Designing a minibinder for a G39P N-terminal domain-containing protein

This site asks a binder to cover exposed hydrocarbon while accommodating the charges around it. On the target, a replicative helicase inhibitor G39P N-terminal domain-containing protein, greasy helical surfaces lie beside arginines, glutamate and proline-rich loops with backbone groups free to hydrogen-bond.

The target sequence: MTHDQIVQLLQVITTYDSRKLDGPTVAAWKEAAARARWDFPRALEAVHQHYATSTAWLMPGHVTEAIKAARRQPAPVSEVLAELTSAPPASPERRAELMAEIKRLADAKRVP

The starting binder, three helices in 63 residues: PSETEFIDALVYVFDNVEDDEVKLRYLEEIYRMFSQAPDREDYAEKLELLKDLIDNMRAEINQ

Structure prediction before any mutation:
Amino acid sequence: MTHDQIVQLLQVITTYDSRKLDGPTVAAWKEAAARARWDFPRALEAVHQHYATSTAWLMPGHVTEAIKAARRQPAPVSEVLAELTSAPPASPERRAELMAEIKRLADAKRVP
Amino acid sequence: PSETEFIDALVYVFDNVEDDEVKLRYLEEIYRMFSQAPDREDYAEKLELLKDLIDNMRAEINQ
Repeated sequence: MTHDQIVQLLQVITTYDSRKLDGPTVAAWKEAAARARWDFPRALEAVHQHYATSTAWLMPGHVTEAIKAARRQPAPVSEVLAELTSAPPASPERRAELMAEIKRLADAKRVP
Repeated sequence: PSETEFIDALVYVFDNVEDDEVKLRYLEEIYRMFSQAPDREDYAEKLELLKDLIDNMRAEINQ
């Protein structure tokens, strides 16, 4: 992230928690962003999501973990389904085992 | 798509996806696709089981 992007990010943060925006803070957050390879859109979303659900003081570690979680998103379902059409079929035993497991999970704890 | 393809899609998700929120998203998409397929009557009972499973998973994740 560039210096200007870090300043913009911190300006959004200060809107929530009124922290001081100063040169040492910008430098520290720029270093954290560089080490964790932040991108600005995900970092900005992490700030908003954090303060939508928490009163905890936002630290760079919170932003880093939220970005890691977002980057672990699964492949789009259309790509997964294309792989299924080319993948070898499951064994009859595995199919039966899974359907029995699904039945147990579907039947577990029916809400009265 | 056949009943075997339906079951193989479910096996793929259960064997390859560990995160429950991610698994739920895949199961929801499989349900949507196969419930709209011309052959859906061949596995209608299994589609109902999948729907019940999805509902249980949503409730558990939100708890």

Every structure and binding outcome here is computed, and none is measured. Target residues are always identified as such, and all others belong to the binder.

1. The mutant with isoleucine in place of Glu29 is set against the starting design, and its predicted binding is superior. On helix 2, the glutamate touches target Val77, whereas isoleucine reaches target Val77, Val80 and Leu81, a patch that presumably prefers hydrocarbon to a carboxylate. The binder also shifts: Tyr12 meets target Glu83, Tyr26 hydrogen-bonds to that same glutamate, and Arg25 settles against target Pro74. This mutant becomes the current lead.

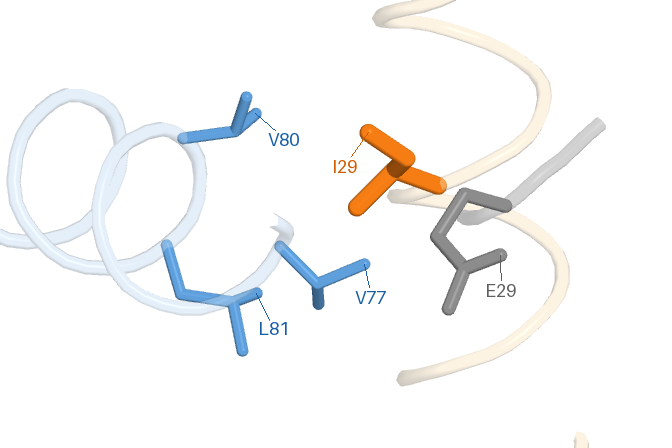
Isoleucine in place of Glu29 beside target Val77, Val80 and Leu81, with the old side chain gray, the new one orange and target residues blue. Throughout, dashed lines are the polar contacts of just the one model drawn; a bond that most other predictions lack is treated as absent in the text.

2. Here's the takeaway for aspartate in place of Ile7 and glutamine in place of Asp15: predicted binding deteriorates sharply. In the current lead, these helix 1 positions supply a contact with target Arg95 and Met99 and a salt bridge to target Arg94, respectively. The mutant cannot be placed reliably, so lost hydrophobic cover and lost charge pairing are only suspects. Neither swap is kept.

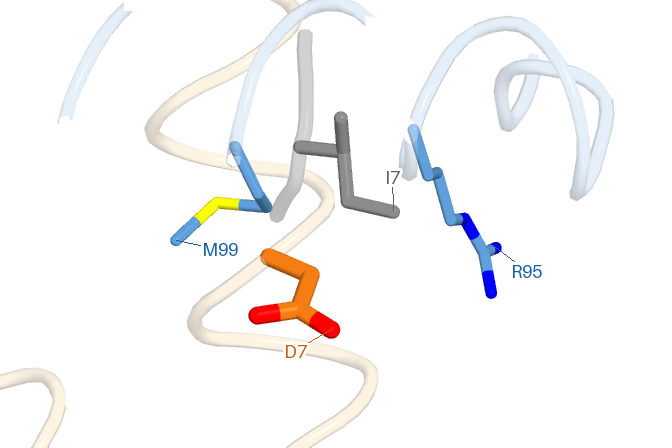
Aspartate in place of Ile7, with target Arg95 and Met99.

3. With glutamate in place of Ile7 and tyrosine in place of Val11, modelled binding is much weaker. Val11 normally nestles among target Ala90, Arg94 and Leu98, one helical turn from Ile7. A ring may be too bulky there, and glutamate may suit target Met99 poorly, but there is no trustworthy mutant complex to check. The current lead stands.

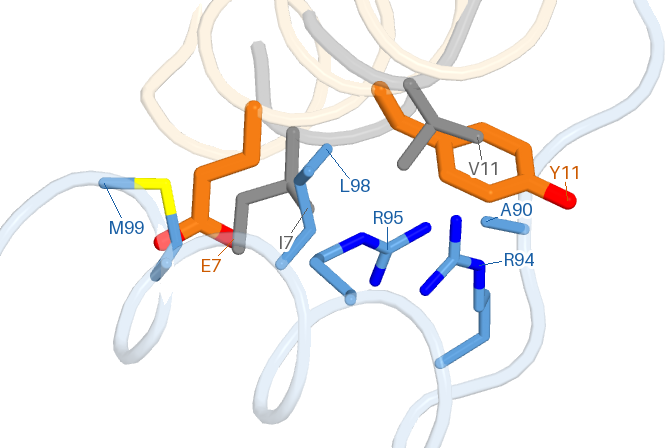
Tyrosine in place of Val11 and glutamate in place of Ile7, with target Ala90, Arg94, Arg95, Leu98 and Met99.

4. For methionine in place of Ile7 and leucine in place of Tyr26, the model gives severely impaired binding. Methionine keeps the partners of Ile7. On helix 2, leucine still touches target Val80 but gives up both packing and hydrogen bonding with target Glu83. Elsewhere, Val11 gains target Arg95, while Leu10 loses target Ile102 and Arg25 loses target Pro74. I suspect the missing tyrosine, though the swaps cannot be separated, and both are dropped.

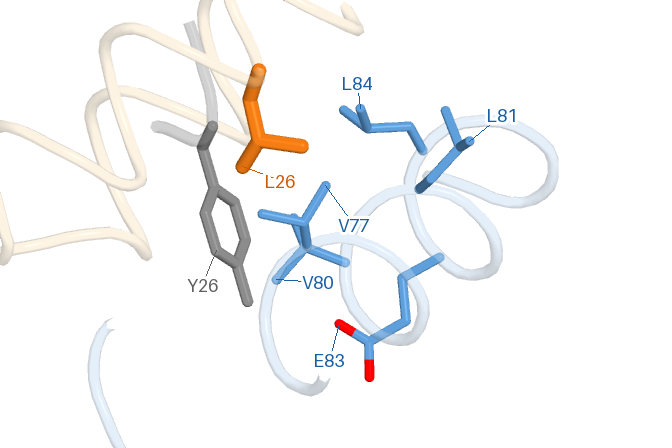
Leucine in place of Tyr26, with target Val77, Val80, Leu81, Glu83 and Leu84.

5. Here's my read on tyrosine in place of Arg25 and glutamine in place of Met33: a gain in predicted affinity. Both sit on helix 2. Tyrosine preserves the contact with target Pro74 and adds a hydrogen bond to the backbone of target Ala75, while glutamine rests on target Leu81 as methionine does. Ala9 also picks up target Leu84. The new hydrogen bond is an attractive explanation, but either swap could contribute. Both enter the current lead.

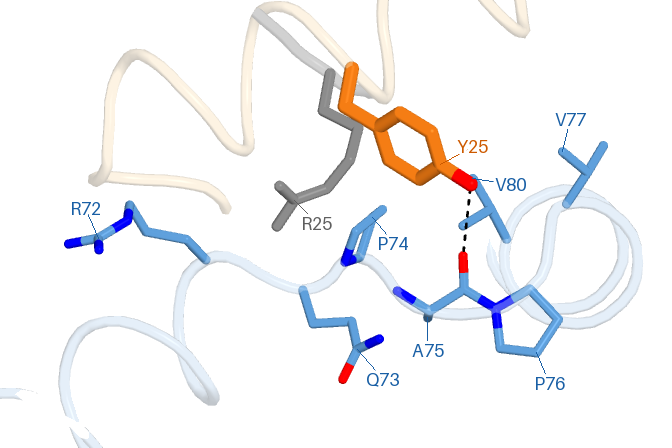
Tyrosine in place of Arg25, with target Arg72 through Val77 and Val80.

6. The mutant with glutamate in place of Asp8 and tyrosine in place of Leu49 is compared with the current lead, and its computed binding is far inferior. Asp8 on helix 1 touches target Pro89, hydrogen-bonds to the backbone of target Ala90 and pairs with target Arg95. Leu49 on helix 3 lies against target Lys103. An extra methylene could upset the aspartate's network, or the ring could crowd its neighbor; without a dependable structure, both are guesses. Neither swap survives.

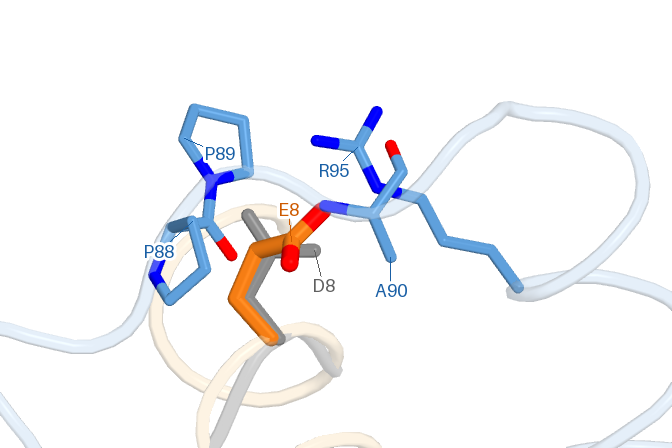
Glutamate in place of Asp8, laid onto the earlier design's pose, with target Pro88, Pro89, Ala90 and Arg95.

7. The takeaway for tyrosine in place of Asp15 and histidine in place of Tyr26 is that modelled binding deteriorates. The salt bridge to target Arg94 becomes simple packing. Histidine retains target Val80 and the hydrogen bond to target Glu83, but no longer packs against that glutamate, and Ala9 parts from target Leu84. The lost charge and the smaller ring may both cost something, and the current lead stays.

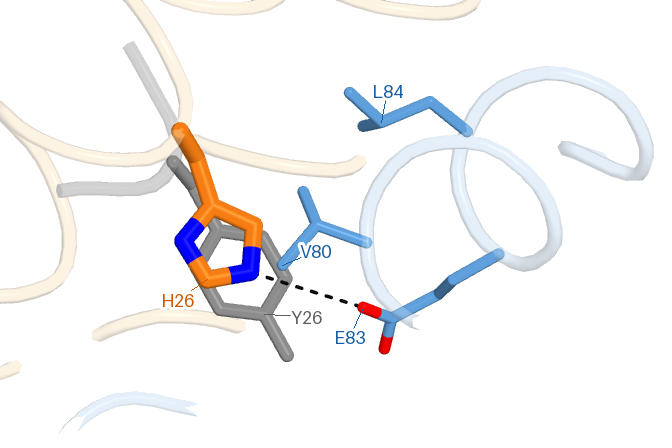
Histidine in place of Tyr26, with target Val80, Glu83 and Leu84.

8. With asparagine in place of Asp52, predicted binding is about the same. Acid and amide both lean on target Ala106 from helix 3, suggesting that the charge matters little. The current lead keeps its aspartate.

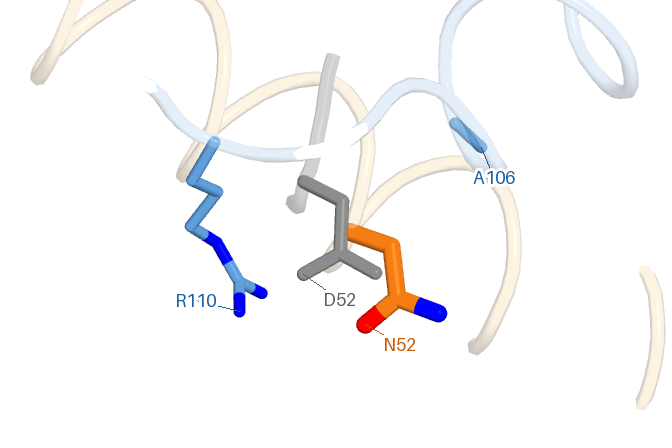
Asparagine in place of Asp52, with target Ala106 and Arg110.

9. For aspartate in place of Glu41, the model returns essentially unaltered binding. Neither acid makes a lasting target contact from this helix 3 position, which probably explains the indifference. The swap is not carried forward.

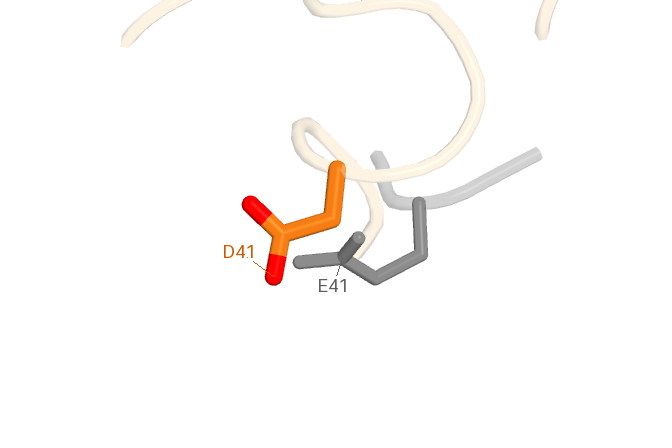
Aspartate in place of Glu41, with no target residue near enough to draw.

10. My read on serine in place of Pro1 and glutamine in place of Ala9 is a gain in computed affinity. The N-terminal residue has no persistent target partner either way, and on helix 1 glutamine touches target Leu84 as alanine does. Tyr25 gains target Val80, while Tyr12 loses target Leu84 and Gln33 loses target Leu81. These contacts do not readily explain the improvement. Both swaps join the current lead.

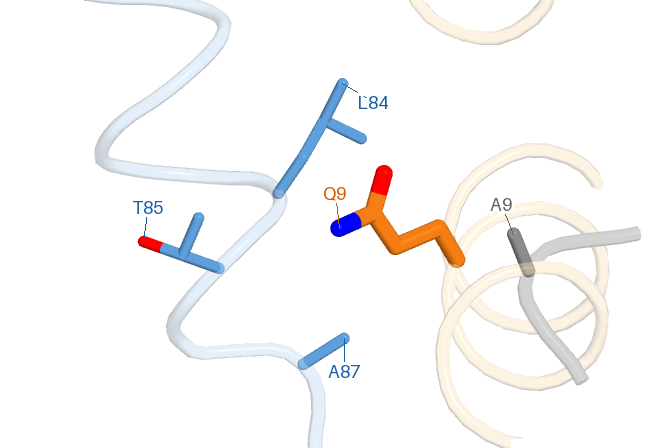
Glutamine in place of Ala9, with target Leu84, Thr85 and Ala87.

11. Set against the current lead, the mutant with valine in place of Asp52 is practically indistinguishable in predicted binding. Valine keeps the contact with target Ala106, although Leu53 loses its own contact with that alanine. Position 52 again looks tolerant, and aspartate remains.

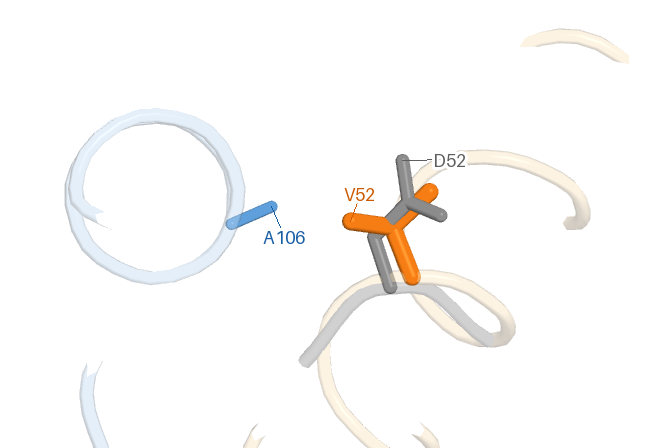
Valine in place of Asp52, with target Ala106.

12. Here's the takeaway for isoleucine in place of Leu10 and glutamate in place of Lys46: binding is expected to deteriorate. On helix 1, isoleucine keeps target Ile102 and adds target Leu98, and on helix 3 glutamate still touches target Met99. However, Phe14 loses target Ile102 and Leu53 loses target Ala106. Branching nearer the backbone may disturb neighboring packing, or the charge reversal may be unfavorable. Both swaps are discarded.

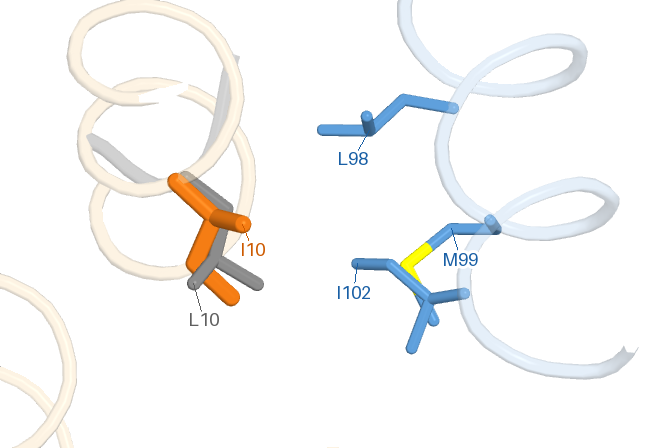
Isoleucine in place of Leu10, with target Leu98, Met99 and Ile102.

13. With histidine in place of Tyr12 and methionine in place of Asp15, computed binding is much weaker. Histidine reproduces the tyrosine's contacts from helix 1 with target Glu83 and Ala87, including the hydrogen bond to the glutamate, and Asn56 gains target Lys109. Methionine, however, only grazes target Arg94. The missing salt bridge seems the likelier cause, though histidine may share the blame. The current lead is unchanged.

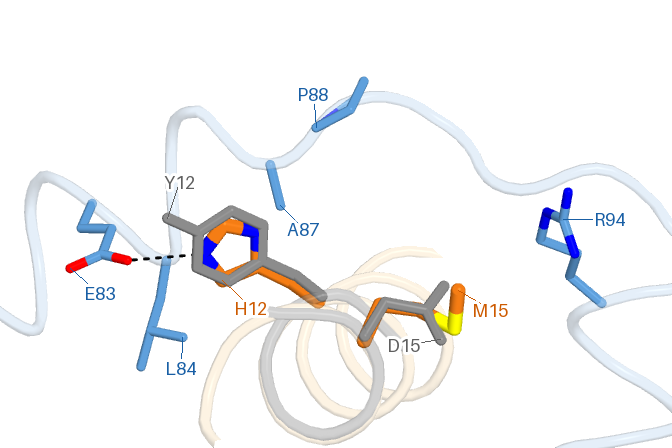
Histidine in place of Tyr12 and methionine in place of Asp15, with target Glu83, Leu84, Ala87, Pro88 and Arg94.

14. For valine in place of Asp19 and phenylalanine in place of Tyr26, the prediction is greatly impaired binding. Asp19, in the loop after helix 1, forms a salt bridge with target Arg71, whereas valine finds no stable partner. Phenylalanine contacts target Val77, Val80, Leu81 and Leu84 but lacks the hydroxyl that bonds to target Glu83. Broader greasy contact apparently cannot make up for the lost polar links, and neither swap is retained.

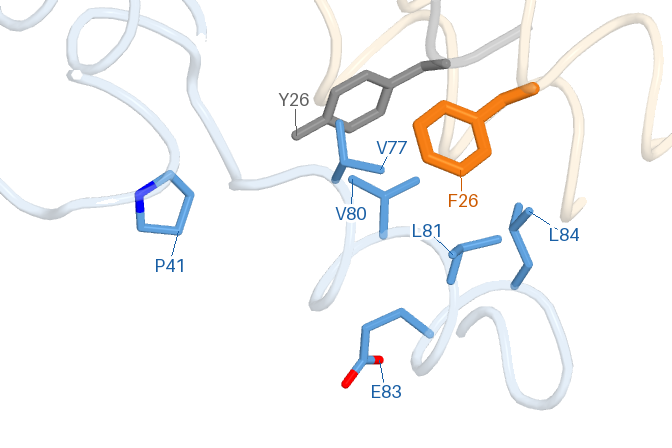
Phenylalanine in place of Tyr26, with target Pro41, Val77, Val80, Leu81, Glu83 and Leu84.

15. My read on aspartate in place of Glu5 is no real difference in predicted affinity. Neither side chain engages the target consistently from this spot on helix 1, and a new contact between Asn56 and target Lys109 brings no evident benefit. Glu5 stays.

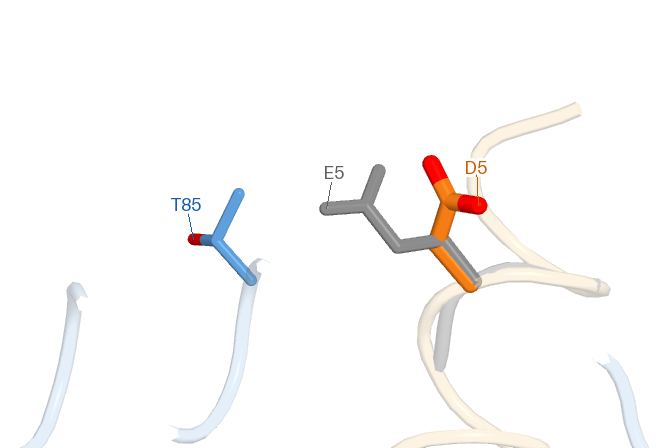
Aspartate in place of Glu5, with target Thr85.

16. The mutant with arginine in place of Val22 and valine in place of Leu53 is set against the current lead, and its modelled binding is about equal. On helix 2, packing against target Arg42 gives way to a close approach of like charges. On helix 3, valine keeps the leucine's contacts with target Ile102, Leu105 and Ala106, while Leu10 loses target Ile102. The contacts do not explain why this costs so little. Neither swap is adopted.

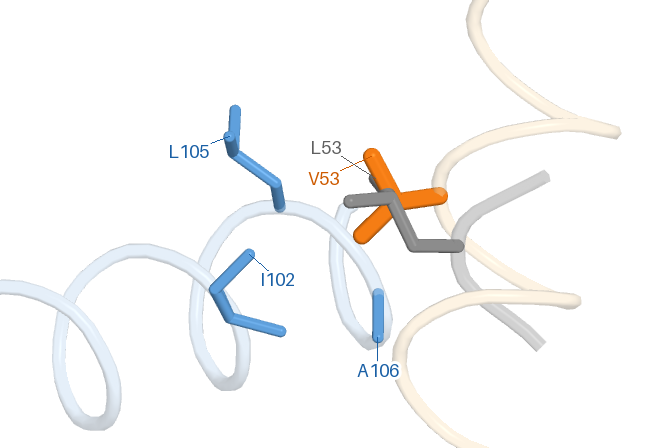
Valine in place of Leu53, with target Ile102, Leu105 and Ala106.

The best design overall is mutant 10, which carries Ser1, Gln9, Tyr25, Ile29 and Gln33. It is predicted to bind far better than the start, with a confidently modelled interface.

Its sequence: SSETEFIDQLVYVFDNVEDDEVKLYYLEIIYRQFSQAPDREDYAEKLELLKDLIDNMRAEINQ

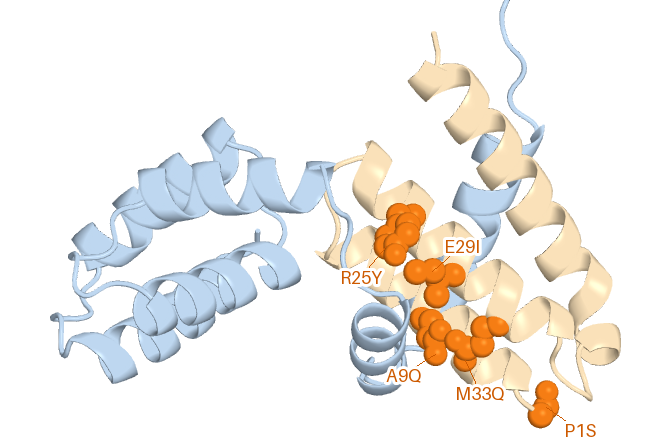
The whole final complex, with the target pale blue, the binder pale orange and side chains that differ from the start as orange spheres.

For this target, the predictions favor hydrophobic packing bordered by specific polar links. On helix 2, that means an aliphatic side chain at position 29 against target Val77, Val80 and Leu81, the only gain traced to a single swap. Beside it, the favored tyrosines both pack and hydrogen-bond, Tyr25 to the backbone of target Ala75 and Tyr26 to target Glu83, which Tyr12 also engages. Nonpolar Ile7, Leu10, Val11, Phe14, Leu49 and Leu53 cover the target helix from Arg94 to Ala106, and Asn56 bonds to the backbone at its end. Asp8, Asp15 and Asp19 pair with target Arg95, Arg94 and Arg71, respectively.

The predictions argue against altering those aspartates, replacing Tyr26, or putting an acid at position 7 or a large ring at position 11, although each warning rests on paired swaps. They show little to gain from the swaps tried at positions 5, 41 and 52, and they do not favor extra greasy contact bought at the expense of salt bridges and hydrogen bonds.